# Designing a minibinder against a hexapeptide repeat protein

How does a small protein hold on to a surface of exposed strands and loops? Backbone groups there need hydrogen-bond partners, acidic and basic side chains lie close together, and any polar group that gives up water must get something in return. Here that surface belongs to a bacterial transferase hexapeptide repeat protein from Negativicutes.

Target sequence: MGKDSLFMDSARLDCRFDTGKQRISIGHDSILGCTFVFESEQGFVSIGDRSFVNGGTSLISRSKIEIGDDVTIAWGVCVYDHDSHSLDWRARVEDLRCLREDLRAGRDSLASKDWSVICTKPIRICDKAWVGMNAIILKGVTIGEGAVVAAGAVVTKDVPPWTVAAGNPALVVKCIDHEQ

Starting binder, 70 residues: GIRISKLPGSRLQIEIDIEPDDGPWRVIIDGRVVPVELVSRTDTVVTYRLTEPIPRRIPLKPEPVPEHLR

Computed backbone of the complex, before any changes:
């Protein structure tokens, strides 16, 4: 039997950058149903071996999203390595002005957006992790080896290996026995 | 493994790890098999490039050609 990764019918690519850089790297025996969204020339997503990323899930990258081996990411998860907007309301007003002009001109909706005010930090989801349905993983977060993110959790800080994190904001609620 | 790049001119390039006797691959966009050119093939890797540019957002489904269609 070959060691092939597969794309489900739900899989999508959303990339406006034609730089020639590698955008997606997938190991062997992984199954991908997610949408890969690239918001910069530098965005990159890697997925290791024997990992599963279900449909309805979006991997949205301006820098890097690294998913390890034997990872399970359930339905409807959002992995987002940057802030979409500034905390400064005036910058948001300017974003809307640019959006209106882009749409009126038939350009891409983000063509004129000023990304210089946006914080971006890579995300890592380590080997053997399980991210429950509808969870949100925010910029700069590491999900430790064997960690579990409960359904619907909003993860704003690292989750230690072999723990369960739940809630919004997500907090560690128990440890997982992993002697094996 | 699969590696995907988007080249100048909005052309998709797909590298696929293979075994020597693996058959060809095809790429499906919007339910249609799209034309690809073979860039290279070794015993362990094949590289295809779409001959037509793609839109920004596409369904993404490279897959091996079913045996009955080879």
């Amino acid at each position: 039997m070959g060691k092939d990764s597969l794309f489900m019918d739900s899989a999508r690519l959303d990339c406006r950058f034609d730089t020639g850089k590698q955008r997606i790297s997938i190991g062997h025996d992984s199954i991908l149903g997610c949408t890969f969204v690239f918001e910069s020339e530098q965005g990159f997503v890697s997925i290791g071996d024997r990992s599963f990323v279900n449909g309805g899930t979006s991997l949205i990258s301006r820098s890097k999203i690294e998913i390890g081996d034997d990872v399970t990411i359930a339905w409807g998860v959002c992995v987002y390595d940057h802030d979409s907007h500034s905390l400064d309301w005036r910058a948001r007003v300017e974003d809307l002005r640019c959006l209106r002009e882009d749409l009126r001109a038939g350009r891409d909706s983000l063509a004129s957006k000023d990304w210089s005010v946006i914080c971006t930090k890579p995300i890592r989801i380590c080997d053997k992790a399980w991210v429950g349905m509808n969870a949100i993983i925010l910029k700069g977060v590491t999900i430790g080896e064997g960690a579990v993110v409960a359904a619907g959790a909003v993860v704003t800080k690292d989750v230690p290996p072999w723990t369960v994190a739940a809630g919004n904001p997500a907090l560690v609620v128990k440890c997982i026995d992993h002697e094996q | 493994g699969i590696r995907i790049s988007k080249l100048p001119g909005s052309r998709l390039q797909i590298e696929i790890d293979i075994e020597p006797d693996d058959g060809p691959w095809r790429v499906i966009i919007d339910g249609r098999v799209v034309p690809v050119e073979l860039v290279s093939r070794t015993d362990t890797v094949v590289t295809y490039r779409l001959t037509e540019p793609i839109p920004r957002r596409i369904p993404l489904k490279p897959e091996p050609v079913p045996e009955h269609l080879r």

All structures and binding outcomes here come from a predictive model, not from measurement. Each variant makes one change to the reference, the best design so far, and only a superior variant replaces it.

## K6->Y

Binder K6, on the first strand, forms a salt bridge with target D18 and hydrogen-bonds to the backbone of C15 and G20. Can an aromatic ring take its place?

The variant is inferior by the score. The model cannot place it reliably, but a rigid ring may fit poorly where a flexible chain reaches polar partners.

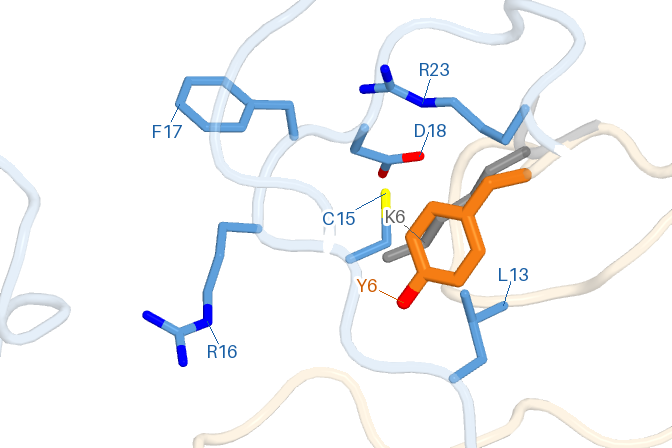
K6->Y near target C15, D18 and R23, with the old side chain gray, the new one orange and target residues blue. Here and below, any dashes link polar atoms that lie close in one sampled model; the text follows the consensus of the predictions, so the two can differ.

## R3->Q

Binder R3, on the same strand, lies against target Q22 and S25. What happens with a shorter, neutral side chain?

By the score, glutamine is inferior. Its binding mode is uncertain, and with no salt bridge at stake, the contacts do not explain the loss.

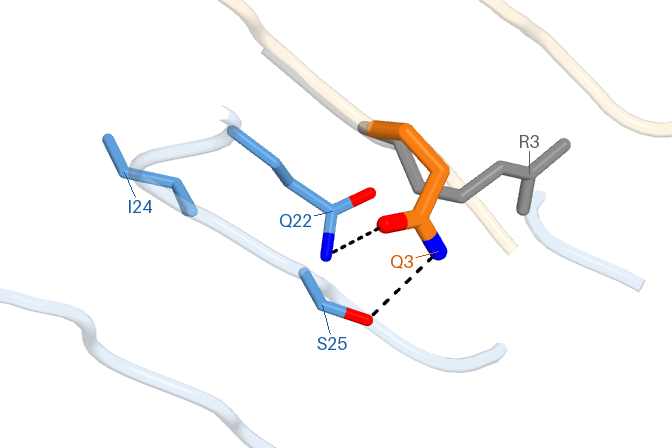
R3->Q beside target Q22, I24 and S25.

## K6->Q

Does binder K6 need its charge, given its salt bridge to target D18, or will an amide serve?

The score is about level, so lysine stays. Glutamine hydrogen-bonds to target D18, R23 and the F17 backbone, while its main chain pairs with K21. These bonds probably compensate for the salt bridge.

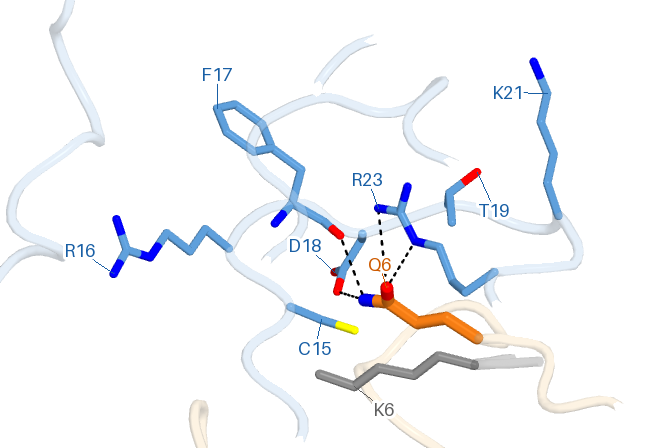
K6->Q among target C15, F17, D18, K21 and R23.

## L60->T

Binder L60, on the sixth strand, contacts target F7, A11, R12, L13 and F36, and pairs with the A11 backbone. How does a small polar residue fare here?

Threonine proves inferior by the score, and no dependable pose emerges. It plausibly offers too little hydrocarbon for this largely nonpolar patch.

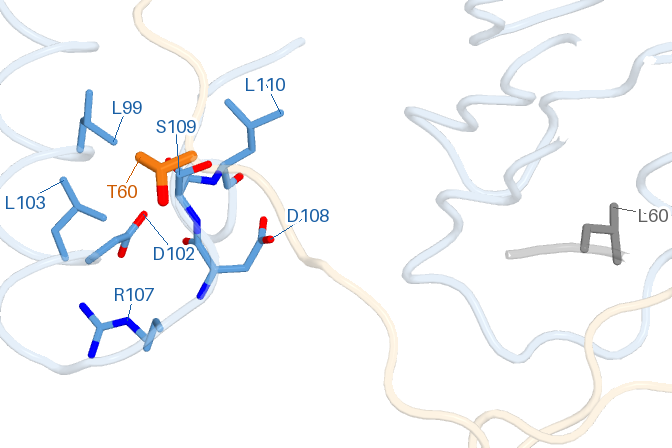
L60->T laid onto the reference's pose, with target L99, L103, D108 and L110 among the residues drawn.

## K61->R

Binder K61 makes a salt bridge with target D9. Does it matter which basic residue sits here?

The score hardly moves, and lysine is kept. Arginine preserves the charge, but the modelled arrangement is too uncertain to show whether the bridge survives.

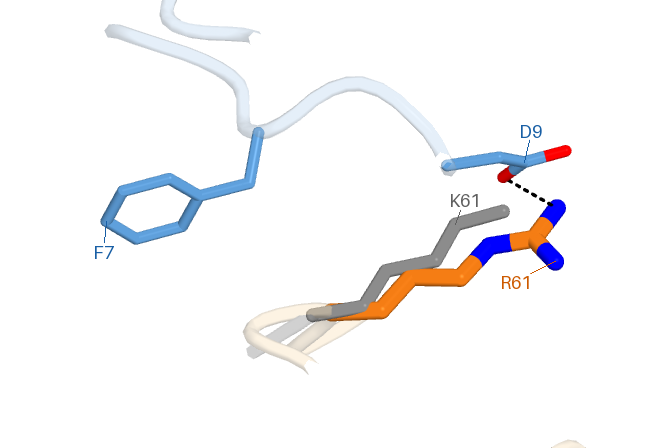
K61->R near target F7 and D9.

## I2->T

Binder I2 rests on target F7 and pairs with the I26 backbone. What if it keeps its branched shape but gains a hydroxyl?

The two designs are comparable by the score, so I2 remains. The variant's placement is doubtful, which makes this weak evidence of tolerance.

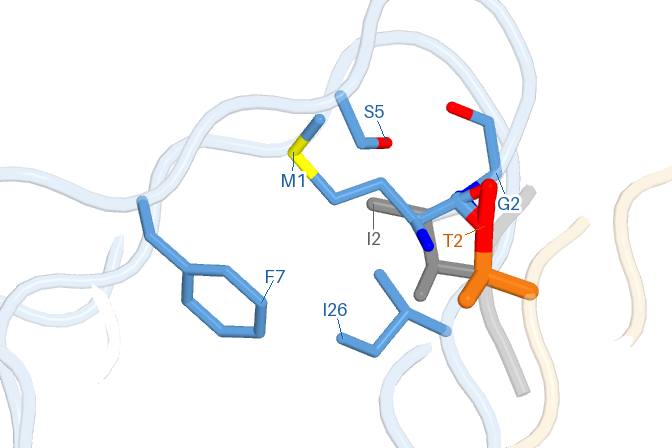
I2->T near target F7 and I26.

## S5->T

Binder S5, in the first strand, only grazes the target from G20 to R23. What does an added methyl group do?

The variant is far superior by the score and becomes the reference. T5 settles against target G20, K21 and Q22. Elsewhere, binder K61 gains contact with F7, while L60 loses its packing with F7 and R12, and R56 with D14. Threonine favors strand geometry, so it may steady the binder's edge as well as fill space.

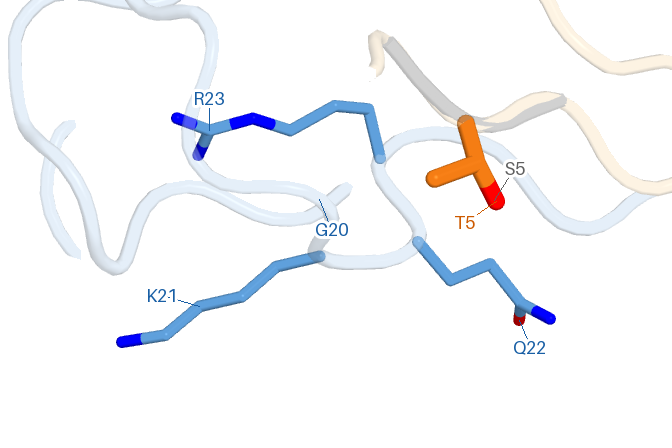
S5->T beside target G20, K21, Q22 and R23.

## P62->I

Binder P62, in the sixth strand, touches target F7. How does a branched hydrocarbon compare with the proline ring?

Isoleucine is superior by a wide margin in the score and is carried forward alongside T5. It still contacts F7. Binder R56 regains its packing with target D14, and I2 lets go of target S5 and F7. These shifts explain little, but isoleucine probably suits a strand better than proline, which has no backbone NH.

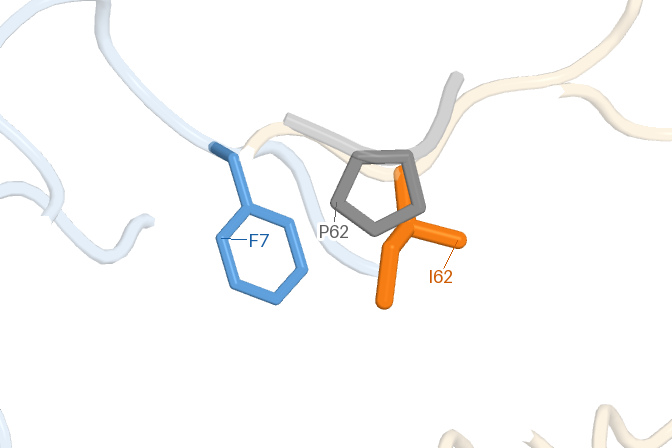
P62->I next to target F7.

## I58->W

Binder I58 meets target L13 through both backbone hydrogen bonding and side-chain packing. Is there room for an indole?

The score marks this variant as far inferior. The backbone pairing survives, but packing with L13 disappears, as does that of binder R56 with target D14. The ring seems too bulky to nestle where isoleucine does.

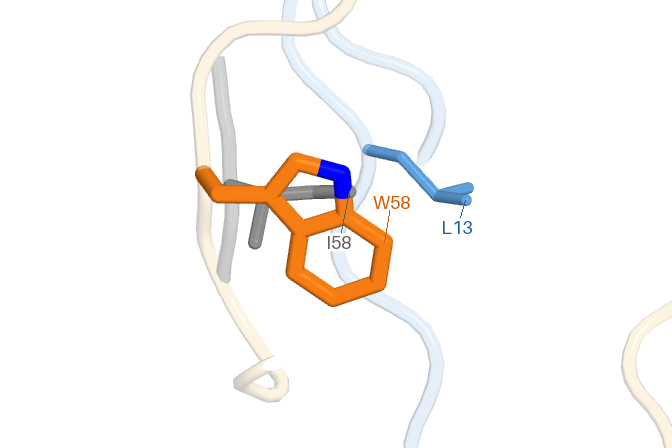
I58->W next to target L13.

## R57->Y

Binder R57 lies against target D14 and forms a salt bridge with it. What follows when tyrosine replaces it?

The result is roughly a tie, and R57 stays. Tyrosine contacts target R12 and D14 and hydrogen-bonds to R12. The bridge appears dispensable, perhaps because neighboring binder R56 also supplies a positive charge.

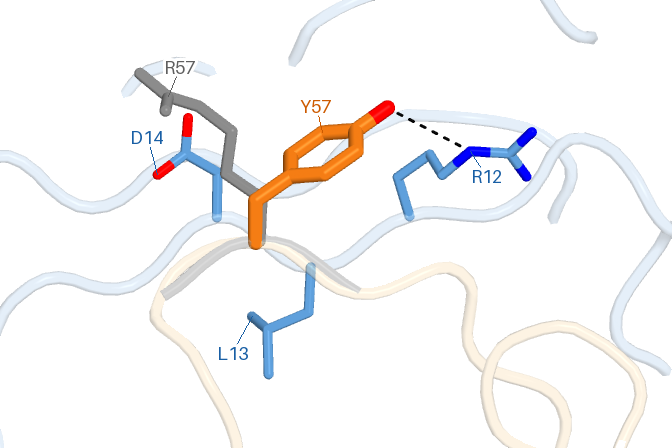
R57->Y near target R12, L13 and D14.

## I62->W

Binder I62 sits against target F7. Would ring against ring suit this spot?

Tryptophan is far inferior by the score. It still touches F7, but binder K61 loses that contact and L12 parts from target L13. New contacts, including a salt bridge from binder E19 to target K3, do not make up for it. The position seems to prefer a compact, strand-forming side chain to sheer bulk.

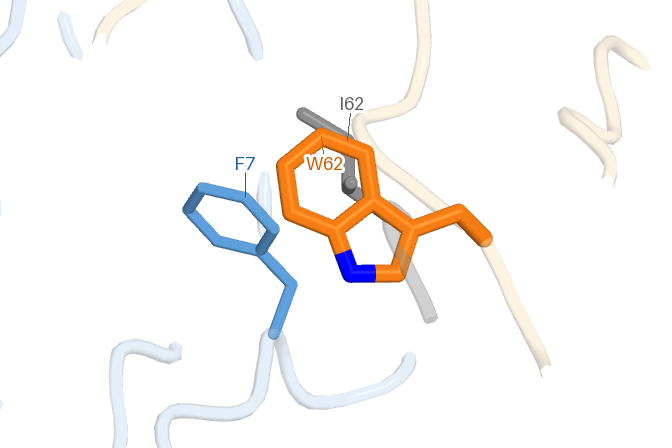
I62->W next to target F7.

## R56->D

Binder R56, in a loop, forms a salt bridge with target D14, pairs with the C15 backbone and lies against the like-charged R16. What does reversing its charge do?

By the score, the variant is greatly inferior. Those contacts vanish, and the aspartate sits near the acidic target D108. Lost anchoring and added repulsion probably both contribute.

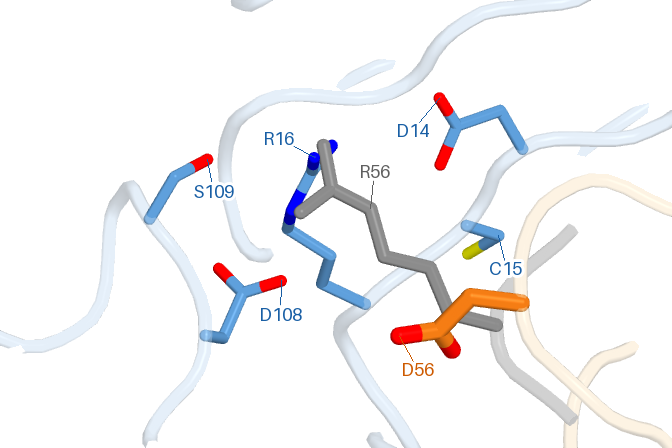
R56->D among target D14, C15, R16 and D108.

## G1->M

Binder G1, at the chain's tip, hydrogen-bonds through its backbone to target D4. What does a side chain change here?

The score is essentially unchanged, and glycine is retained. Methionine reaches target S25, I26 and G27, but the D4 bond goes, and binder R3 and W25 lose contact with target S25 and D4 respectively. Gains and losses appear to cancel.

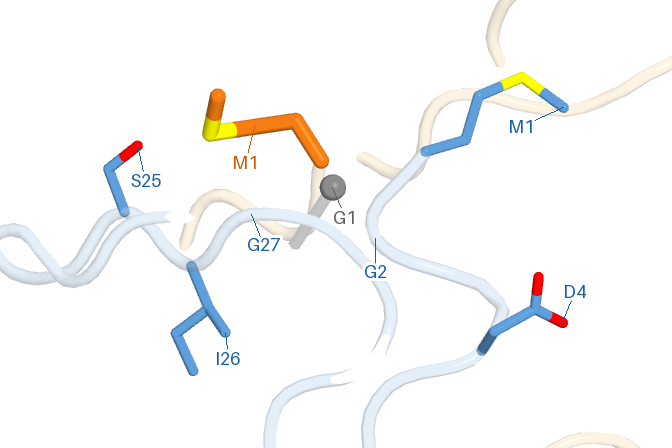
G1->M near target D4, S25, I26 and G27.

## R56->I

Binder R56 is drawn to target D14 but sits close to the positive R16. How does an uncharged hydrocarbon handle these neighbors?

It comes out inferior by the score. Isoleucine touches only R16, giving up the D14 bridge and the C15 backbone bond. Those interactions seem worth more than relief from like charge.

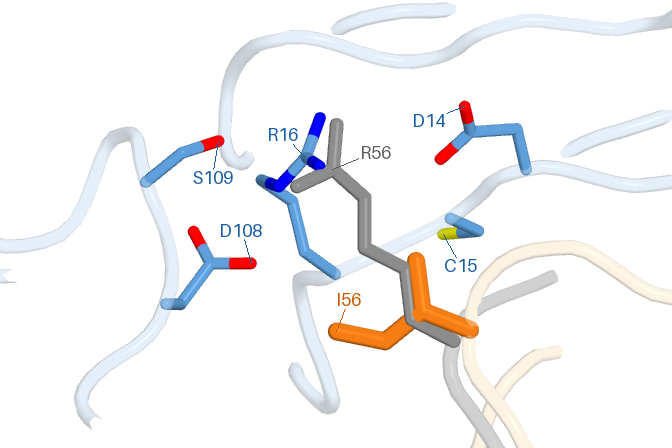
R56->I among target D14, C15, R16 and D108.

## R57->V

Can valine, which has no polar side-chain group, stand in for binder R57 and its salt bridge to target D14?

The variant scores about even, leaving the reference in place. Valine still touches D14. As with tyrosine, losing this bridge costs little, which suggests that position 57 is permissive.

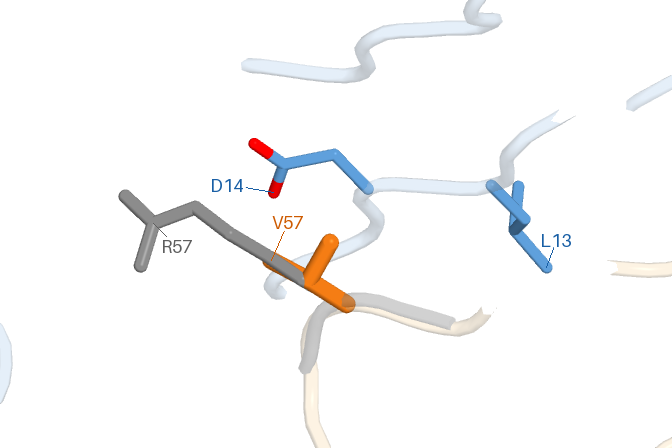
R57->V beside target L13 and D14.

## P8->N

Binder P8, in the loop after the first strand, just brushes target D18, T19 and G20. What happens with a more flexible, polar residue?

The variant is inferior by a large margin in the score. Asparagine skims only D18. Farther off, binder R56 loses its backbone bond to target C15, and I58 its packing with L13. Proline may hold the loop in a shape that positions the wider interface.

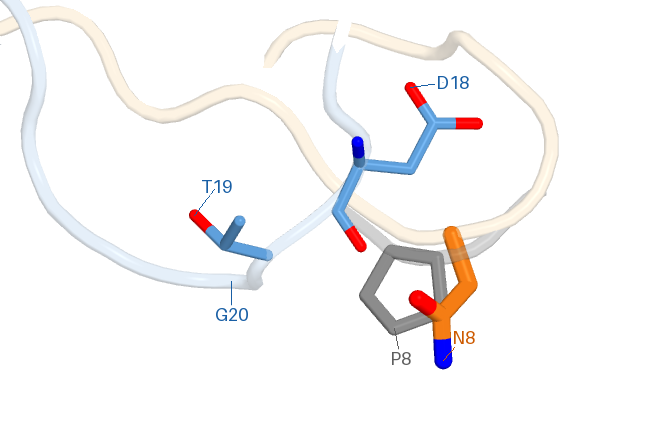
P8->N near target D18, T19 and G20.

## K6->E

Binder K6 pairs with the acidic target D18 and bonds to the C15 backbone. With target R23 also nearby, how does a negative charge fare?

The score ranks glutamate as inferior. It forms a salt bridge with R23 and bonds to the F17 backbone, but sits close to D18, and binder S10 loses its side-chain hydrogen bond to that residue. Since neutral glutamine is tolerated, repulsion from D18 is the likely cost.

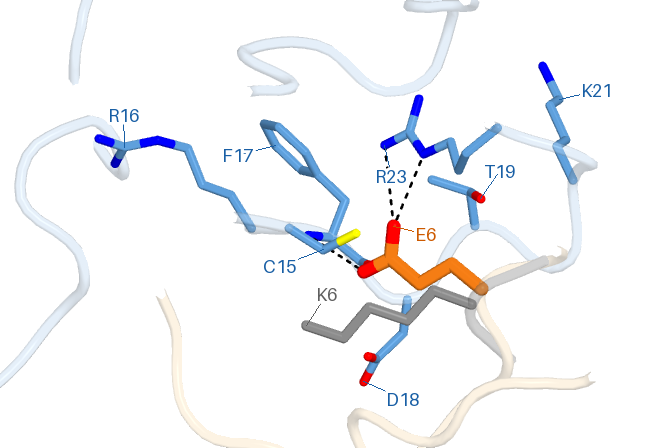
K6->E among target C15, F17, D18 and R23.

## R56->Y

Binder R56 spans target D14, C15 and R16. Can a large, neutral side chain with a hydroxyl do that job?

Tyrosine is far inferior by the score. It lies against the same residues and hydrogen-bonds to target D108, yet lacks the D14 bridge and the C15 backbone bond. Aspartate and isoleucine lose these too, which points to their importance, although all three also disturb binder I58's packing with target L13.

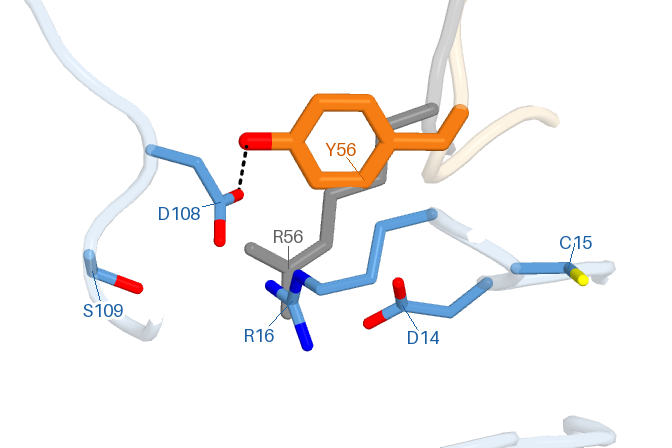
R56->Y among target D14, C15, R16 and D108.

## The resulting design

The best design carries S5->T + P62->I. It is far superior to the start by the score, and its interface is predicted with confidence.

Final sequence: GIRITKLPGSRLQIEIDIEPDDGPWRVIIDGRVVPVELVSRTDTVVTYRLTEPIPRRIPLKIEPVPEHLR

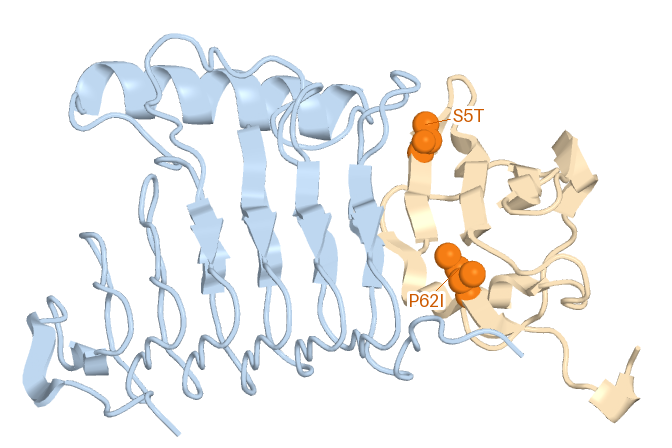
The whole complex, with the target pale blue, the binder pale orange and the changed side chains as orange spheres.

## What this target wants

The predictions favor two binder strands that pair with the target's backbone. Binder positions 2, 4 and 6 meet target I26, I24, R23 and G20, while 58 and 60 meet L13 and A11. Along these strands they favor compact, branched side chains: threonine at 5, isoleucine at 58 and 62, and leucine at 60.

At the target's acids, the model prefers arginine at binder position 56 for D14, and lysine or glutamine at 6 for D18. It also favors keeping binder R3 and P8, although their contacts look modest. Positions 1 and 57 appear forgiving, as do 2 and 61 on weaker evidence.

The predictions argue against tryptophan at 58 or 62, tyrosine or an acid at 6 or 56, isoleucine at 56 and threonine at 60. On this surface, new contacts help little when they come at the expense of charge pairing or strand fit.